# Nanobody design against a Dyadobacter DUF86 domain-containing protein

Target, a DUF86 domain-containing protein from Dyadobacter: MKNNLGDPERLAHILEAIENIEMFLQNMDFAEFEISKLHLSATERQLEIIGEATASISSDTKLKFPEIEWQPIKRFRNIIAHEYFGVSTQILWGVVRKELPTLKLQIQNAIDHLNR

Starting nanobody, numbered sequentially along the chain: QVQLQESGGGTVQPGGSLKLSCSAAPEPTIIIYGMGWFRQAPGQEREFVAGINWGDGKTYYADSVKGRFTISRDNAMNAVYLQMNSVKAEDTAVYYCAALAKRRDLGLLNLEVYWGQGTQVTVSS

Co-folded model of the target and the binder:
Amino acid sequence: MKNNLGDPERLAHILEAIENIEMFLQNMDFAEFEISKLHLSATERQLEIIGEATASISSDTKLKFPEIEWQPIKRFRNIIAHEYFGVSTQILWGVVRKELPTLKLQIQNAIDHLNR
Amino acid sequence: QVQLQESGGGTVQPGGSLKLSCSAAPEPTIIIYGMGWFRQAPGQEREFVAGINWGDGKTYYADSVKGRFTISRDNAMNAVYLQMNSVKAEDTAVYYCAALAKRRDLGLLNLEVYWGQGTQVTVSS
């Protein structure tokens, strides 16, 4: 049974990974991202960290923050690790530019709640 | 939920050919991003065989089938095909159709792989 004593730290790791992706892609457009093995690899690594930390979050904490899509985040990490369907750089770009900003706010809210 | 229907499995002699088909039921609320084939022999893990990206049509193959198998698609029918040529005994397996898809109203984090029930291919003399 995973206990919730480490959940604030796990949430902080998720937040840090999102912030790292934001920093890596600062002032970058899709055309630059698409051809950069460095930025692709760095971004994929951070998404893996997000998925691993998400998997370690206790059920108690997940129930407190149902707006966070815990299972999709965990499953998506597995999808990006396997390029069998040609998960395109467009999908990665869409996730980091269109999905992560909402997740970041949700994670920050969870951290703030647990620190009260 | 994506429902996948495979067909075309059966018994084939070494060196022969077989064509597998898979279709996804029409689901206006589902966006398909790719389809492909995996296989599983007894006592082995499920392994990738071939895939095709739904957006650009690029194809991907496991090394063990390159040059022998060809994947193709019919976008209008949400169907994918696997032409298996020059088959070998080691191609004997249950072949599973797979689709990478999500609900239209959900974000990309909701991509999932959906699986068919499988069709048996047996290569025997």

All structures and outcomes here are computed, and none is measured by experiment.

## CDR3 and CDR1 on the target's hydrophobic surface

When L100F and L109M are introduced in the first trial, the predicted complex is weaker. In the template (the best design so far), Leu100 lies against the target's Ile79 and Phe85, and Leu109 against its Phe76, Val95 and Glu99. The variant cannot be placed reliably on the target, so its contacts are unknown and neither mutation can be singled out. Both are dropped.

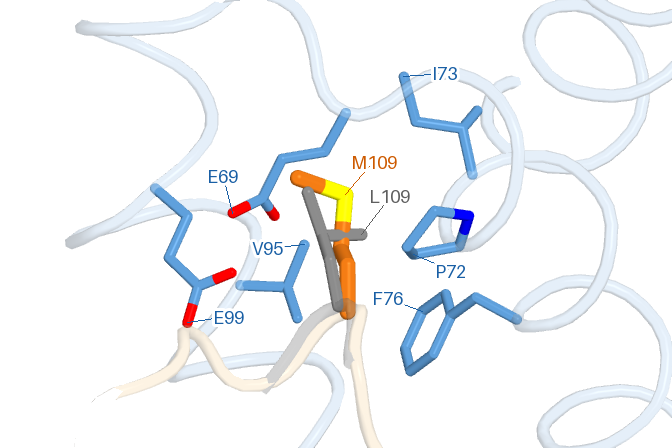
L109M near target Pro72, Phe76, Val95 and Glu99, with the old side chain gray, the new one orange and target residues blue. In every panel, a dashed line is a polar contact in that particular model; the description keeps to bonds found in a majority of the models.

In the Y33Q and A98P variant, predicted recognition of the target is much poorer. The template's Tyr33 rests on target Ile91 and its Ala98 on target Phe85, whereas the variant has no dependable binding geometry. Glutamine removes an aromatic surface, and proline constrains the backbone at the base of CDR3. Either could be responsible, and neither is kept.

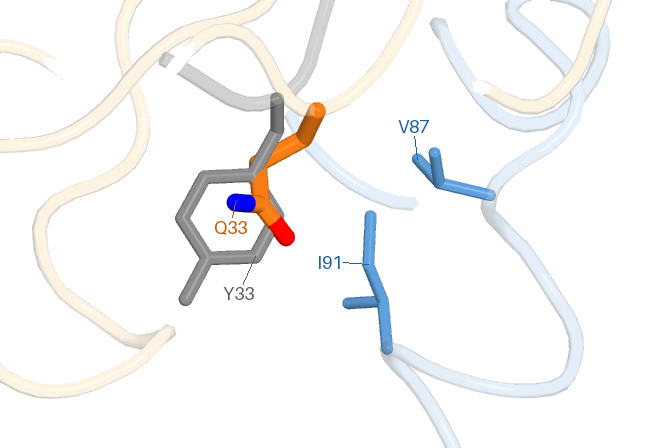
Y33Q beside target Val87 and Ile91.

As a result of V113I, predicted affinity is neither gained nor lost. Isoleucine meets target Phe85 just as valine does, so its extra carbon appears to be tolerated without adding anything useful. The template keeps Val113.

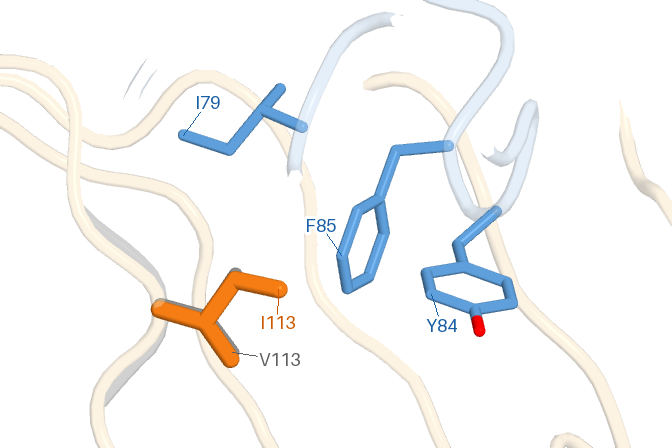
V113I with target Ile79, Tyr84 and Phe85.

When L108F is introduced, the modelled complex is about as tight as before. Both side chains cover the target's Ile91, Gly94 and Val95, and the backbone hydrogen bond to target Glu99 persists. Glycine leaves a shallow patch on a helix, which either residue can apparently cover. Leu108 stays.

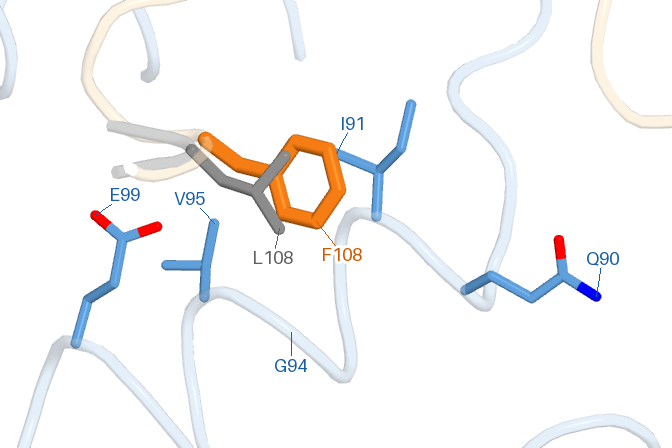
L108F facing target Ile91, Gly94, Val95 and Glu99.

In the G107F and L111F variant, recognition is predicted to be poorer. The template's Gly107 only grazes target Glu99, while its Leu111 sits against target Phe76 and Ile91. The variant yields no trustworthy model of the complex. The added rings may crowd the interface, or CDR3 may need the flexibility of glycine, but this trial cannot separate the two. The template is unchanged.

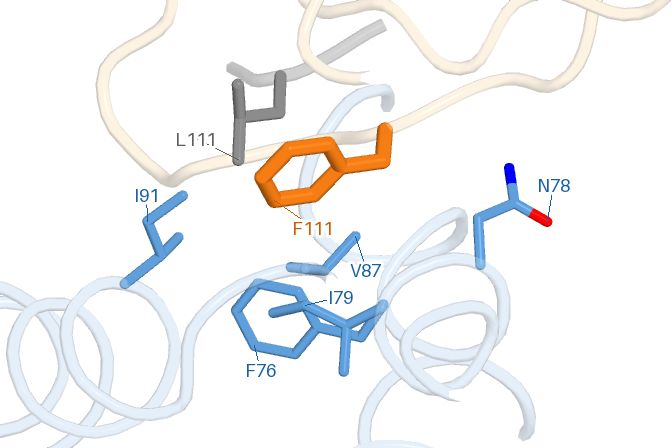
L111F among target Phe76, Ile79, Val87 and Ile91.

## CDR1 beside the target's Phe85 and Ile91

As a result of G34A, predicted affinity is gained. Gly34 hardly reaches target Phe85, but alanine sets a methyl group against it, probably filling a small gap beside the ring. The gain comes even though the binder's Phe48 leaves target Tyr84 and its Asn53 loses a hydrogen bond to the backbone of target Gly86. Ala34 enters the template.

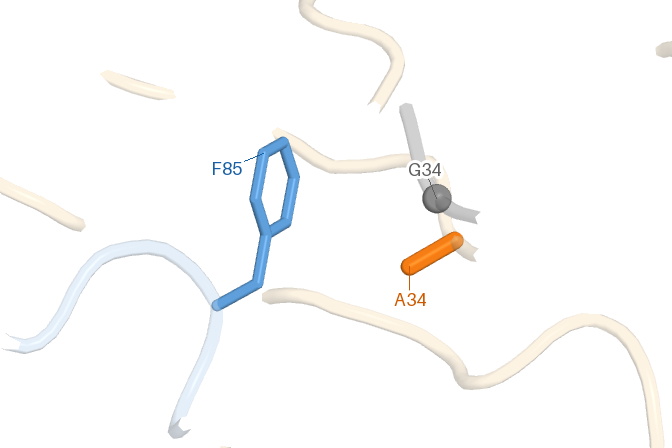
G34A next to target Phe85.

When Y33T is introduced, the predicted complex is far weaker. Tyr33 contacts target Ile91, and with threonine in its place no clear binding mode emerges. This mutation stands alone, so the loss belongs to position 33. A short, polar side chain probably cannot replace the broad face of the ring. Tyr33 is retained.

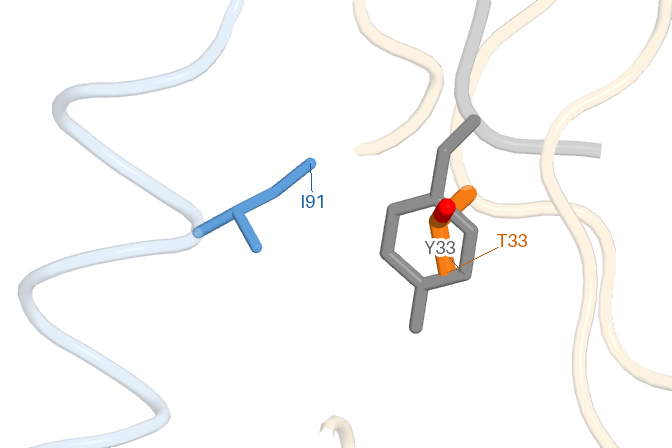
Y33T next to target Ile91.

## CDR3 along the target's helices

In the L109F variant, predicted recognition is better. Phenylalanine keeps leucine's contacts with the target's Phe76, Val95 and Glu99 and also reaches its Pro72, Ile73, Leu100 and Leu103. These residues line a largely hydrophobic pocket between helices, which a rigid ring seems to fill more completely than leucine does. Phe109 is carried forward.

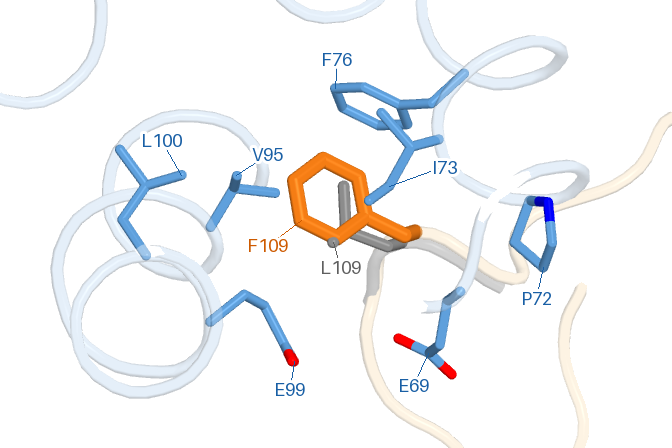
L109F among target Pro72, Ile73, Phe76, Val95, Glu99 and Leu100.

As a result of L111R, much of the predicted affinity is lost. The template's Leu111 leans on target Ile91, while the arginine variant cannot be positioned with confidence. A long, charged side chain is probably costly to accommodate on this nonpolar surface. The template keeps Leu111.

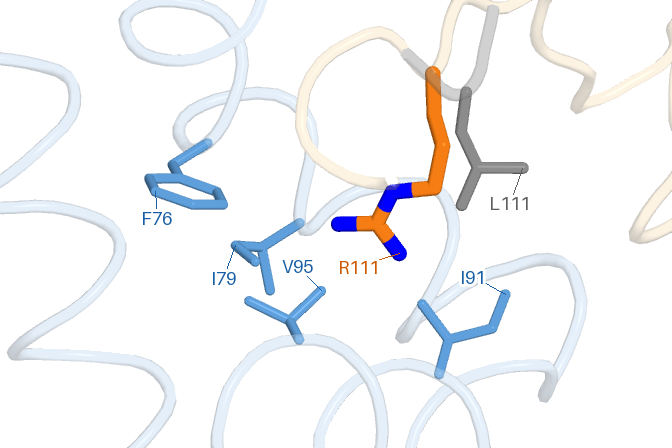
L111R among target Phe76, Ile79, Ile91 and Val95.

When V113I is introduced again, now alongside Ala34 and Phe109, the predicted complex is essentially no different. This time isoleucine reaches target Ile79 as well as Phe85, yet the added contact brings no clear benefit. Val113 remains.

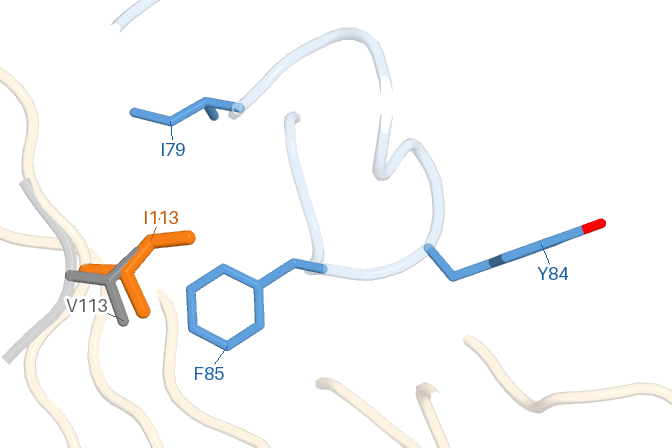
V113I in the updated template, with target Ile79, Tyr84 and Phe85.

## Around the target's Tyr84 loop and the adjoining helix

In the G57N and A98N variant, recognition is predicted to be better. Position 57, in CDR2, has no persistent target contact as either residue. Ala98 lies against target Phe85, whereas Asn98 lies against target Tyr84 and hydrogen-bonds to it. Nearby, the binder's Leu100 shifts from the target's Ile79 and Phe85 to its Tyr84 and Gly86. Binder Val113 gains target Ile79, and binder Tyr60 loses target Gly86.

A small amide suited to this loop is a plausible explanation, but the mutations arrive together and Asn57 could act indirectly. Both join the template.

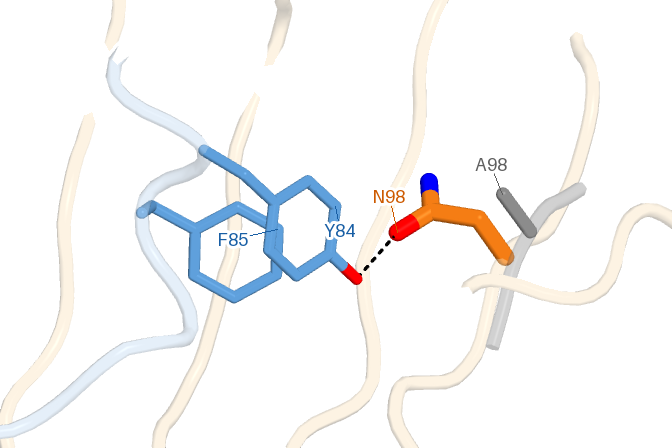
A98N with target Tyr84 and Phe85.

As a result of D56V, predicted affinity falls sharply. Aspartate and valine alike only brush target Gln90, so the local contacts do not explain the loss. Farther away, the binder's Asn98 loses its hydrogen bond to target Tyr84, its Val113 leaves that same residue, and its Leu100 trades target Gly86 for Ile79. A branched, nonpolar residue may disturb the CDR2 turn and shift how the nanobody sits. Asp56 stays.

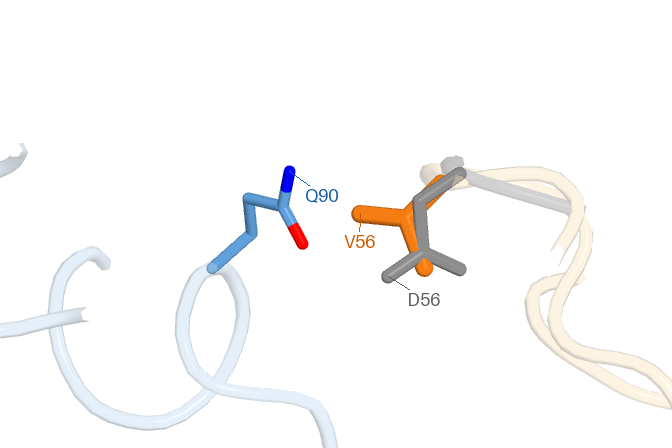
D56V near target Gln90.

When the reversions A34G and N98A are introduced, the modelled complex is weaker. Gly34 again scarcely meets target Phe85, and Ala98 returns to that ring, giving up the hydrogen bond to target Tyr84. The binder's Leu100 also loses target Tyr84, and its Val113 loses target Ile79. Asn57 is still present, so it does not make up for the reverted pair, though their separate shares remain unresolved. The template keeps Ala34 and Asn98.

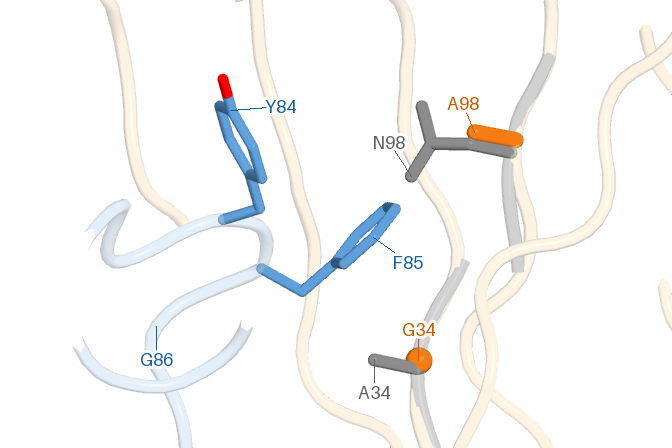
N98A and A34G with target Tyr84, Phe85 and Gly86.

In the Y33I and V113L variant, predicted recognition is much poorer. Ile33 still touches target Ile91, and Leu113 meets the target's Ile79 and Tyr84 as valine does. The binder even gains a salt bridge from its Lys58 to target Glu34 and a contact from its Leu111 to target Phe76, so the contacts do not account for the drop. The result fits a need for the ring at position 33, but V113L is never tested alone. Neither mutation is kept.

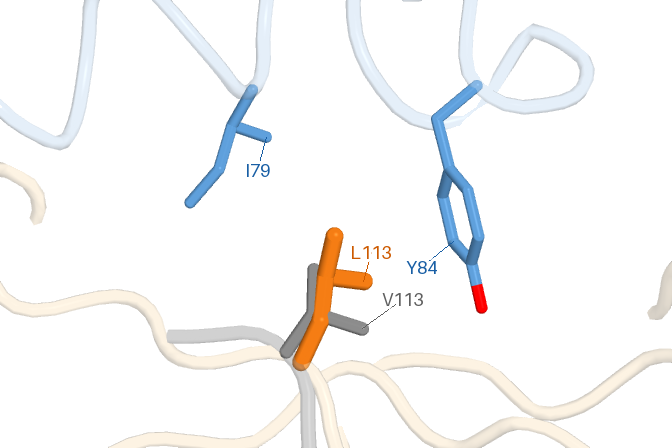
V113L with target Ile79 and Tyr84.

As a result of N53Y and L108W, a large part of the predicted affinity is lost. Asn53 only skims the target's Phe85, Gly86 and Ser88, while Tyr53 presses against Phe85 and Ser88 and hydrogen-bonds to the Gly86 backbone. Trp108 preserves leucine's contacts with the target's Gly94, Val95 and Glu99, including the backbone hydrogen bond, and adds Ile91.

Elsewhere, the binder's Ala34, Leu100 and Leu111 gain the target's Tyr84, Ile79 and Phe76, respectively. However, binder Tyr33 loses target Ile91 and binder Leu100 loses target Gly86. The bulkier residues may displace more valuable contacts, though neither can be blamed individually. Both are dropped.

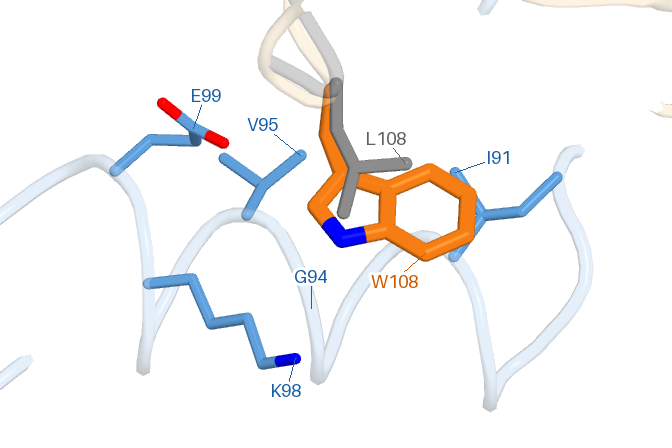
L108W facing target Ile91, Gly94, Val95, Lys98 and Glu99.

## The interface as a whole

The best design carries G34A, G57N, A98N and L109F. Its interface is modelled with confidence, and it is predicted to bind far better than the starting nanobody.

Final sequence: QVQLQESGGGTVQPGGSLKLSCSAAPEPTIIIYAMGWFRQAPGQEREFVAGINWGDNKTYYADSVKGRFTISRDNAMNAVYLQMNSVKAEDTAVYYCNALAKRRDLGLFNLEVYWGQGTQVTVSS

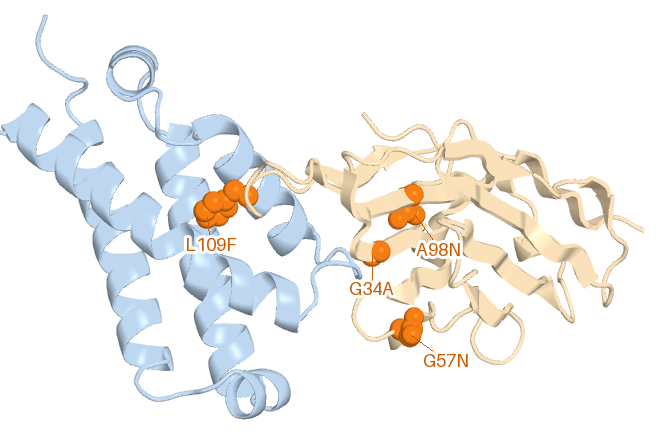
The final complex, with the target pale blue, the binder pale orange and the side chains that differ from the start as orange spheres.

On the target's helices, the predictions favor a hydrophobic CDR3. Binder Phe109 fills the pocket around target Phe76 and Val95, Leu111 covers target Ile91, and leucine or phenylalanine serves at position 108. Polar contacts border this patch: binder Asn110 hydrogen-bonds to target Glu69, binder Glu112 forms a salt bridge with target Arg75, and the backbone at position 108 bonds to target Glu99. Asn110 and Glu112 are never varied, so their importance is untested.

At the target's Tyr84 and Phe85, the predictions favor small, close-fitting side chains: alanine at binder position 34 and, as tested together with Asn57, asparagine at 98. The binder's Phe38, Phe48, Tyr60, Leu100 and Val113 surround this loop, and isoleucine at 113 does as well as valine where tried. Tyr33 against target Ile91 is worth preserving, since every variant that replaces it fares far worse.

The predictions argue against arginine at binder position 111, valine at 56, and paired increases in bulk at 107 and 111 or at 53 and 108. Extra contacts alone are a poor guide here. The gains traceable to single mutations both appear to fill nonpolar space, at binder positions 34 and 109.